Changing a nanobody's interface with a glyoxalase-like protein

The starting design was a 123-residue nanobody that sat against a glyoxalase-like domain-containing protein from Actinomycetes, using all three CDR loops and part of its framework. Every structure here was predicted, and every effect on binding was estimated from those models rather than measured.

Target sequence: MTDRLEAVHRSRLFGIFIDTPVAQAGSAASFWSAALGVPARPVAGEEQFTALDGAVPGLTVDVQAVDDAPRYHVDIETDDVPAEVARLTALGAEPVSRWLDCHTLRAPGGHLLCVVPVHSDQETFERLARTWP

Starting nanobody: QVKLEESGGGSVQAGGSLRLSCAASGHTPGLIAVGWFRQVPGKEREGVARIFPRFLSRWYADSVRDRFTISQDNAKNTVYLQMNSLKLEDTAIYYCTLRQRLYGGDGEAYDVWGQGTQVTVSS

Predicted starting complex, target first:
């Protein structure tokens, strides 16, 4: 009767991605590297990504070269993907797509976000995640 | 553990079309990219097209851009490669593959592979 009322799970913001049209991606990576005071590191094997290592402690910040318009998007990582999707949907997010354990939602206001399983090491996730409820 | 099953290969004349499918099942702690590499015997595998679900983007090799389209079926965990205007040089074994981590690690960035499906383009 009441066991669905208090599903406890954790989540945190994992990453912020600076999606930039291909023609400007190199200059954007240089700009953000300088603006944030961190090195820009091309990701081997995935040329569209440039990591901004150390830009925000505990948070992944990348520039991504994309084929369309400039945007930002975020990832939320969680130890219970169904529970986090349900929580965010109850707050007004709309489901857009799902591929295995990766869920894409649209927040109020139109921005897309992804909900994914924990990718960080366990210590980092436990230190930075919030517990719900 | 995630598993990949591809299908849809075959023979076609130059200028023709084929559609490859890759069905994913199971669980992965990380999902960076899913898509296609191809290999001509005696040569190294080369990337063809990939979807980056959590990065909201797609990637195409220059040699296939505008001829190939990668897409996904939201309900079935299936990725499709629509190959149009096929050329002789598109003849290869096409492998569905998945990348679980973007950073770090030695060895293969793509560590989950399907069995491969042959695409043969004839004149």
């Amino acid at each position: 009767m009441t066991d669905r009322l208090e599903a406890v799970h954790r989540s945190r913001l994992f990453g912020i991605f600076i999606d930039t049209p291909v023609a400007q991606a190199g200059s954007a990576a240089s700009f953000w590297s300088a603006a944030l005071g961190v090195p820009a590191r091309p990701v081997a094997g995935e040329e569209q990504f440039t990591a901004l290592d150390g830009a925000v402690p505990g948070l992944t910040v990348d520039v991504q070269a994309v084929d369309d318009a400039p945007r930002y998007h975020v990832d939320i990582e969680t130890d219970d993907v169904p529970a986090e999707v349900a929580r965010l949907t109850a707050l007004g997010a709309e489901p857009v797509s799902r591929w295995l354990d990766c869920h894409t939602l649209r927040a109020p206001g139109g921005h897309l976000l992804c909900v994914v399983p924990v990718h960080s090491d366990q210590e980092t996730f436990e230190r930075l995640a919030r517990t719900w409820p | 553990q995630v598993k990949l099953e591809e299908s849809g290969g075959g023979s076609v004349q130059a200028g023709g079309s084929l559609r490859l499918s890759c069905a994913a099942s199971g669980h992965t702690p990380g999902l960076i990219a899913v898509g296609w590499f191809r290999q001509v015997p005696g040569k190294e595998r080369e990337g063809v097209a990939r979807i980056f679900p959590r990065f909201l983007s797609r990637w195409y090799a220059d040699s296939v851009r505008d001829r190939f389209t990668i897409s996904q079926d939201n309900a079935k965990n299936t990725v499709y490669l629509q190959m149009n205007s096929l050329k002789l040089e598109d003849t290869a074994i096409y492998y569905c593959t998945l990348r679980q981590r973007l950073y770090g690690g030695d060895g293969e960035a793509y560590d989950v592979w399907g069995q491969g499906t042959q695409v043969t383009v004839s004149s």

Numbering runs sequentially along each chain, not by an antibody scheme, and residues belong to the binder unless marked as the target's. A24, L31, V34, P53, Q72 and V79 gathered around target W99. R50 and R99 formed salt bridges with target E46, while F55 lay against target F17 and F49. Each mutant was compared with the template, the best design so far, beginning with this one.

The first mutant combined P53S and Y103Q, and predicted affinity decreased sharply. P53 had rested on target W99, while Y103 had touched target V43, A51 and T60 and hydrogen-bonded to target D62. Replacing two rings with polar side chains may have cost packing at both sites, but the mutant could not be placed reliably.

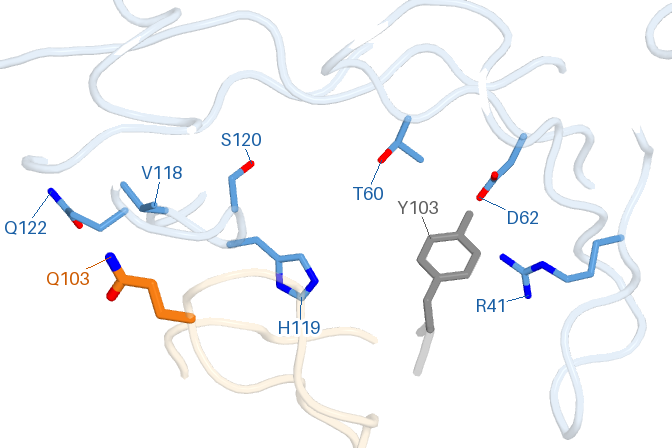
Y103Q is laid onto the template's pose near target T60 and D62, with the old side chain gray, the new one orange and target residues blue. In every panel, a dashed line is a polar contact in that particular model; the text follows the consensus of the predictions, so the two can differ.

T28L, F55P and S57F together decreased predicted affinity. T28 had only grazed the target, but F55 had supplied aromatic packing, and both its backbone and S57 had hydrogen-bonded to target Q64. No dependable pose emerged. Proline restricts the backbone and phenylalanine lacks serine's hydroxyl, so either could have disturbed CDR2.

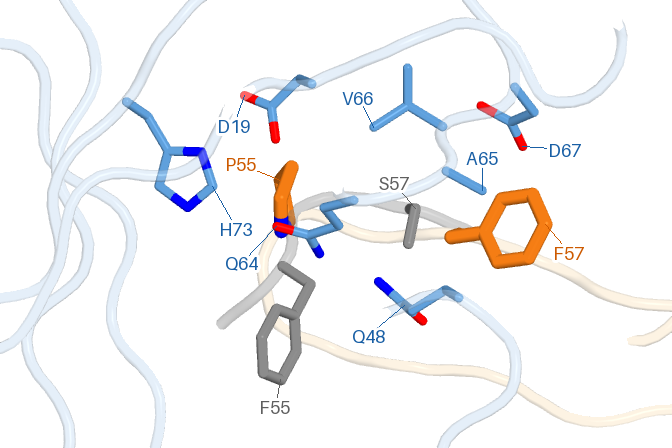
F55P and S57F are shown with target Q64, V66 and H73.

Predicted affinity also decreased with S57D, L102V and Y103Q. L102 had lain against target V43, E46 and F49, and the shorter valine may have reached them less well. The hydrogen bonds of S57 and Y103 were at risk too, though the new pose was too uncertain to tell.

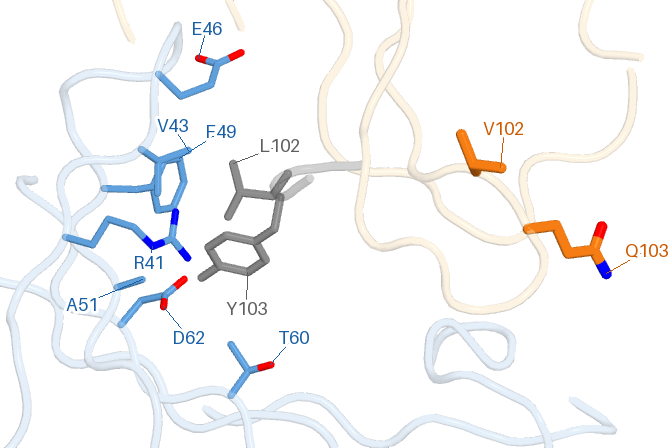
Y103Q and L102V are laid onto the template's pose near target V43, F49 and D62.

L56Y with Y110R left predicted affinity about the same, and the template was kept. The binder shifted: L56 had contacted target R71, H73, L112 and C114, whereas Y56 met target V96 and S97. R110 lost the tyrosine's hydrogen bond to target E46, but T28 gained bonds to target D101. Gains and losses apparently balanced.

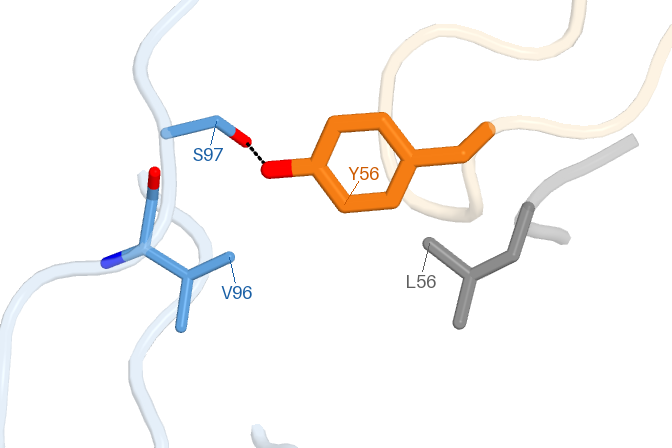
L56Y is shown beside target V96 and S97, with the old binder laid onto the new pose.

The mutant carrying R99Q, Y103K and Y110R showed a decrease in predicted affinity. It altered two partners of target E46, R99 and Y110, and put a charge where Y103 had packed. Without a trustworthy pose, these effects could not be separated.

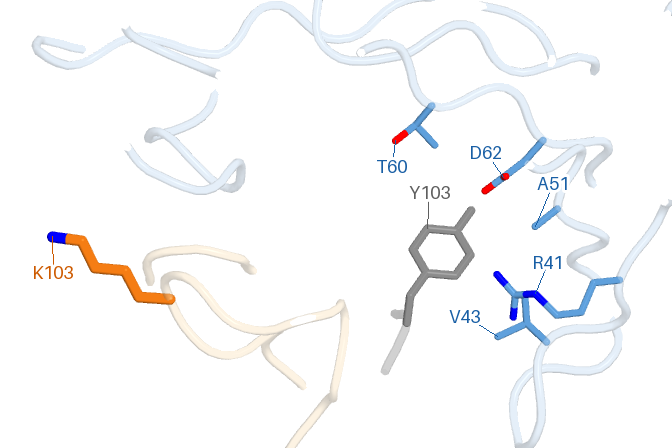
Y103K is laid onto the template's pose among target V43, A51, T60 and D62.

With T28V, F52D and R99Q, predicted affinity increased, and this mutant became the template. The binder settled into a different pose, with V28 against target L100. D52 had no steady contact where F52 had touched target E46, Q48 and F49, and Q99 replaced a salt bridge with hydrogen bonds to target E46 and Q48. Elsewhere, P29, L31 and I32 gained contacts with target H119, C102 and F49, respectively, while R50 and R54 lost their salt bridges to target E46 and D75. The benefit may have come from the new fit as a whole, and no single change could be credited.

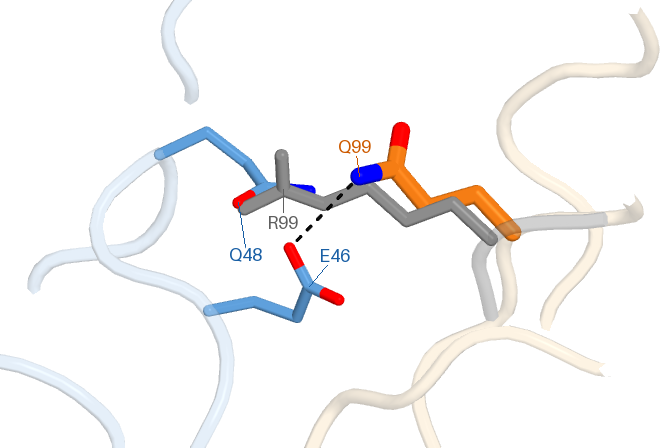
R99Q is shown with target E46 and Q48, with the old binder laid onto the new pose.

On this template, G30E, L98I and Y103K decreased predicted affinity. G30 had skimmed target H119, L98 had touched target W99, and Y103 had come to lie among target F14, F17, T60 and H119. Lysine probably suited that largely aromatic patch poorly, although no reliable pose was available to check.

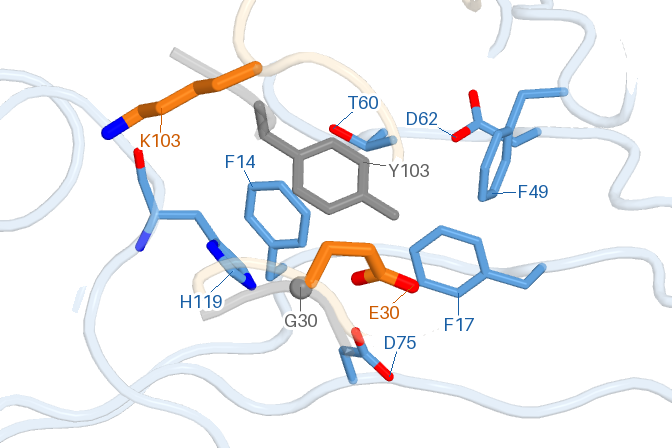
Y103K and G30E are laid onto the template's pose near target F14, F17 and H119.

G26L, Y103L and A109T brought a large decrease in predicted affinity. G26 had sat at the edge of target L100 and D101, and A109 against target E46. The mutant's placement was uncertain. Leucine may have been a poor substitute for the flat ring of Y103, or CDR1 may have needed glycine's flexibility.

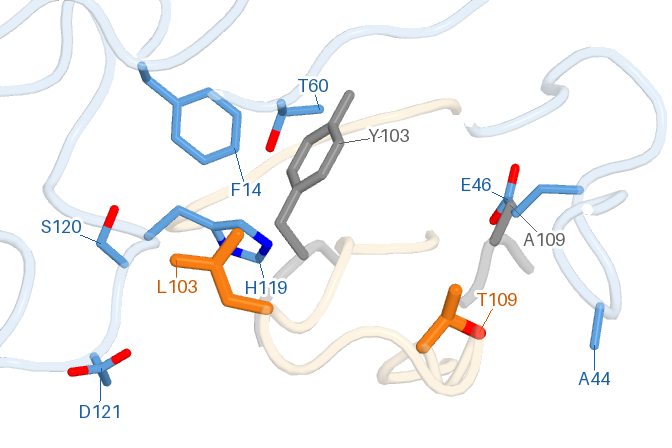
Y103L and A109T are shown with target F14, E46 and H119.

When P29L was paired with P53M, predicted affinity decreased steeply. The backbones of P29 and P53 had hydrogen-bonded to target H119 and S97, respectively, and P53 had also touched target W99. The prolines plausibly held their loops in shape, and the mutant found no convincing pose.

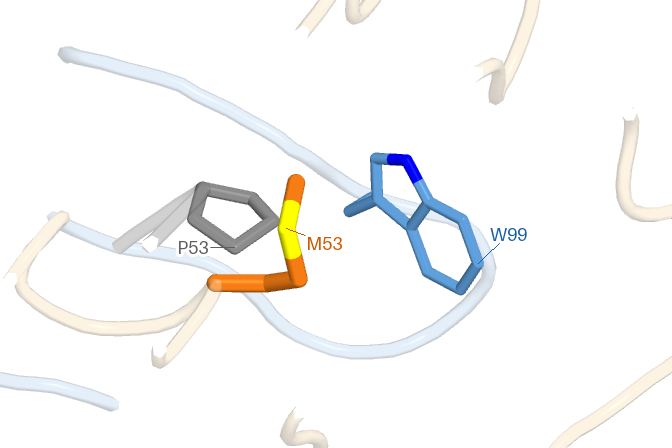
P53M is shown beside target W99.

G26L and H27Y likewise decreased predicted affinity greatly, leaving the pose unresolved. H27 had hydrogen-bonded to target D101, a geometry that the longer tyrosine might not reproduce. G26L had now appeared in two large decreases, though never alone.

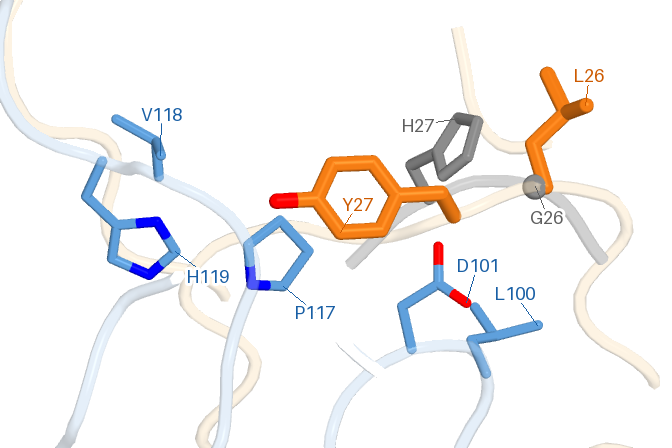
H27Y and G26L are shown with target L100, D101 and P117.

A109V and D111N increased predicted affinity, and both were carried forward. Where A109 had touched target E46, V109 packed against target G45 and F49 and made a backbone-to-backbone hydrogen bond with target A44. D111N removed a negative charge close to target E46. F55 also gained contact with target T104, although a few contacts went, including the bond from Q99 to target E46. Fuller packing and less repulsion were both plausible contributors.

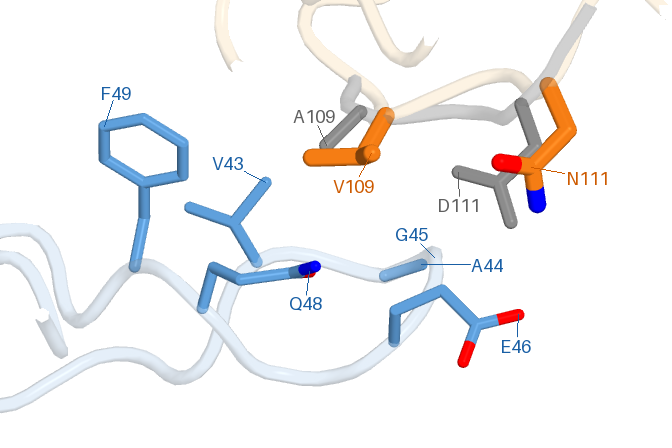
A109V and D111N are shown with target A44, G45, E46 and F49.

Predicted affinity increased again with S57T and G107D, giving the next template. T57 touched target D68 just as serine had. G107 had hardly reached target V43, whereas D107 lay against it and formed a salt bridge with target R41. That charge pair was the likelier explanation, although the two changes were not tested separately.

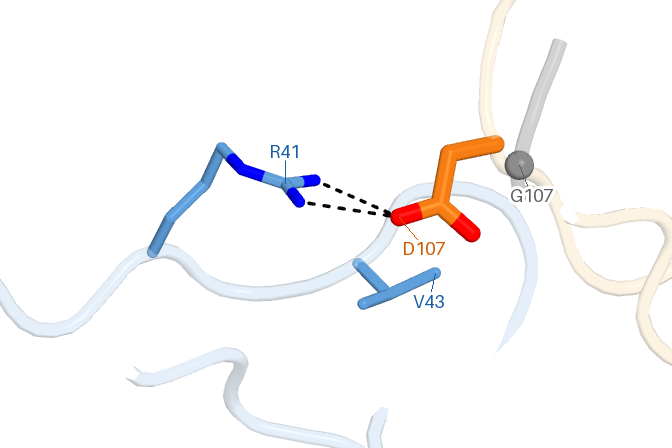
G107D is shown with target R41 and V43.

H27F with Y103A produced a large decrease in predicted affinity. F27 still touched target P117 but lacked histidine's hydrogen bond to target D101. A103 still touched target F14 but no longer reached target H119. CDR2 contacts changed as well, with R50 trading target D67 for target E46, so the cost may have spread beyond the altered sites.

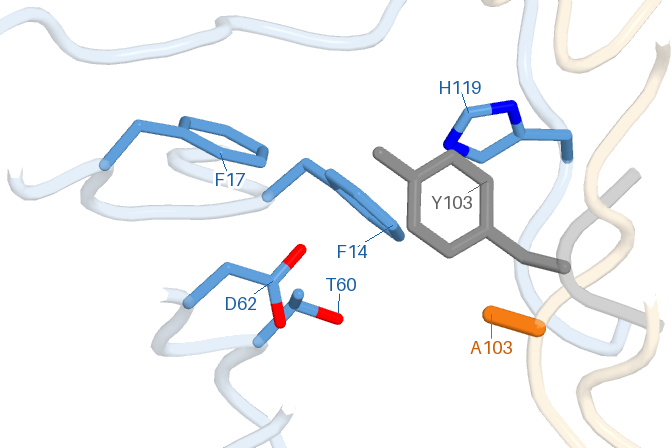
Y103A is shown with target F14, F17 and H119.

For F55D, R58S and E108K, predicted affinity decreased. F55 had packed against target H73, T104, L112 and C114. D55 gave this up for a hydrogen bond to target Q64 and brought its charge near target D19. Positions 58 and 108 kept their contacts, which suggested lost packing and repulsion at 55 as the cause, though the bridge from R50 to target D67 also disappeared.

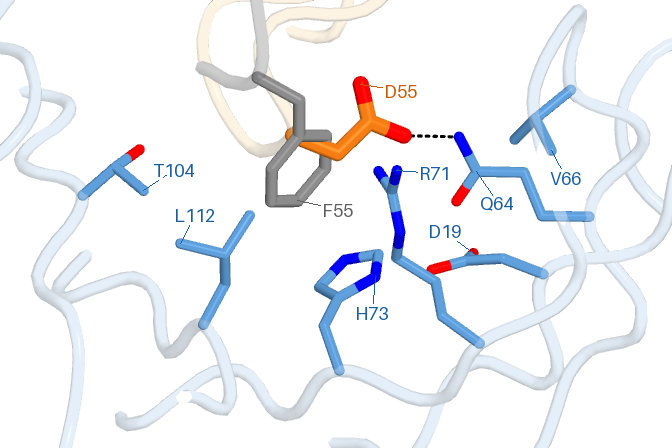
F55D is shown with target D19, Q64, H73 and L112.

T57H and R101D decreased predicted affinity markedly. R101 had lain across target V43 and F49 and formed a salt bridge with target D62, whereas D101 in the binder only brushed target F14 and H119. In the shifted pose, H57 left target D68 for target D19, V66 and R71. Reversing the charge that had paired with an acidic residue was probably costly.

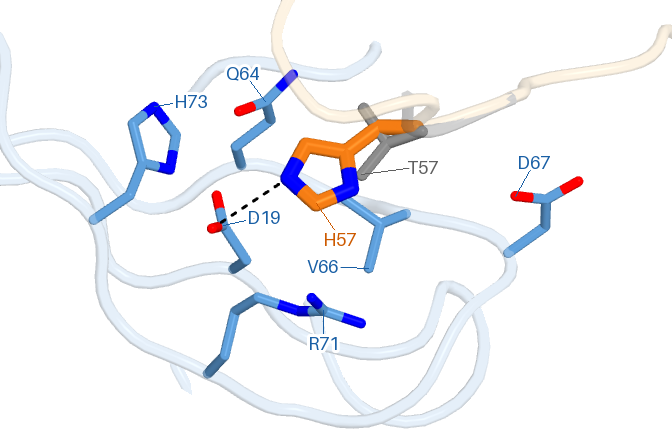
T57H is shown near target D19, V66 and R71, with the old binder laid onto the new pose.

The combination of P29S, P53I and F55T sharply decreased predicted affinity. Position 29 stayed peripheral, and I53 kept contact with target W99 but lost the backbone bond to target S97. Of the four partners of F55, the smaller threonine retained only target H73. The binder shifted, V28 left target L100, and new polar contacts evidently did not compensate.

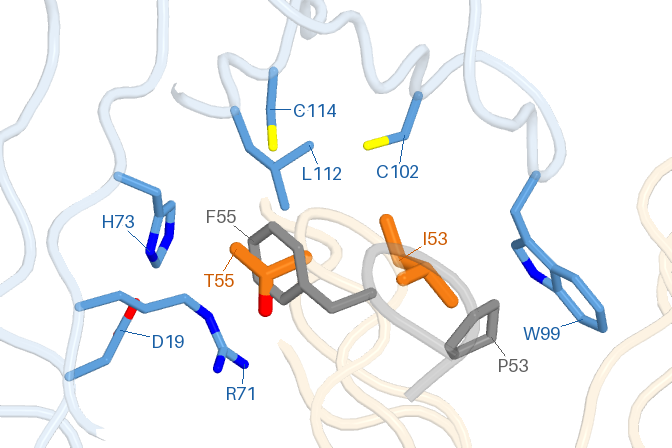
F55T and P53I are shown with target H73, W99, C102 and L112.

Predicted affinity decreased greatly with L31Y, R50K and L98R. Both leucines had packed against target W99, and R50 had paired with target D67. The model gave no dependable pose, but added bulk and a positive charge could have disrupted the nonpolar cluster around the tryptophan.

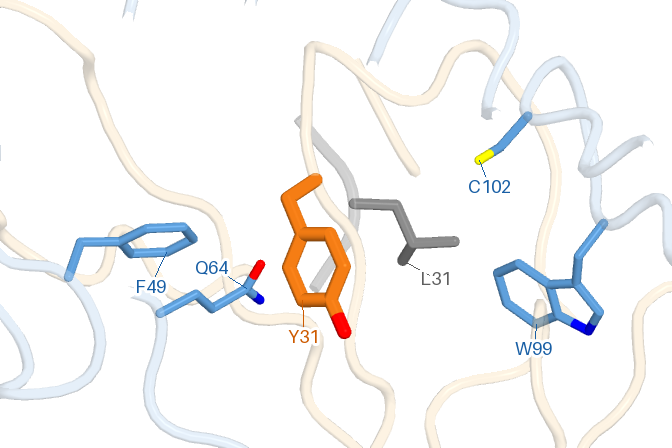
L31Y is laid onto the template's pose near target F49, W99 and C102.

L31K and D107N also gave a large decrease in predicted affinity. The first put a charge where leucine had met target W99, and the second removed the charge that had paired with target R41. Either could have been responsible, and the new contacts could not be read reliably.

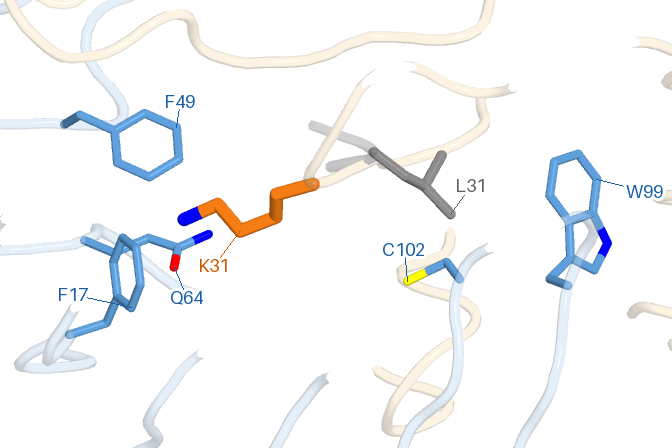
L31K is laid onto the template's pose near target F17, F49 and W99.

The best design was the template established by S57T and G107D. It carried T28V, F52D, S57T, R99Q, G107D, A109V and D111N, had a confidently modelled interface, and showed a large increase in predicted affinity over the start.

Final nanobody: QVKLEESGGGSVQAGGSLRLSCAASGHVPGLIAVGWFRQVPGKEREGVARIDPRFLTRWYADSVRDRFTISQDNAKNTVYLQMNSLKLEDTAIYYCTLQQRLYGGDDEVYNVWGQGTQVTVSS

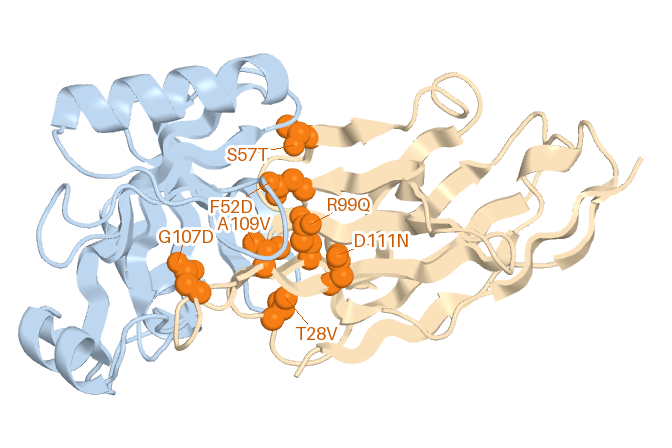
The final complex is shown with the target pale blue, the binder pale orange and the side chains that differ from the start as orange spheres.

Because changes always came in groups, the preferences of individual positions remained inferences. The predictions favored a nonpolar cradle for target W99, built from A24, L31, V34, P53, V79 and L98. Nearby, they favored a small hydrophobic residue at 28 against target L100 and histidine at 27 bonding to target D101. Aromatic rings were preferred at 55, against target H73, T104, L112 and C114, and at 103, against target F14 and H119.

Around these patches, the predictions favored complementary charges: R50 with target D67, R101 with target D62, and D107 with target R41. Along the target stretch from A44 to F49, they favored valine at 109 and neutral amides at 99 and 111. They disfavored mutants that put charge into the tryptophan cradle, removed the rings at 55 or 103, reversed the charge at 101, or replaced the potentially loop-shaping G26, P29 and P53.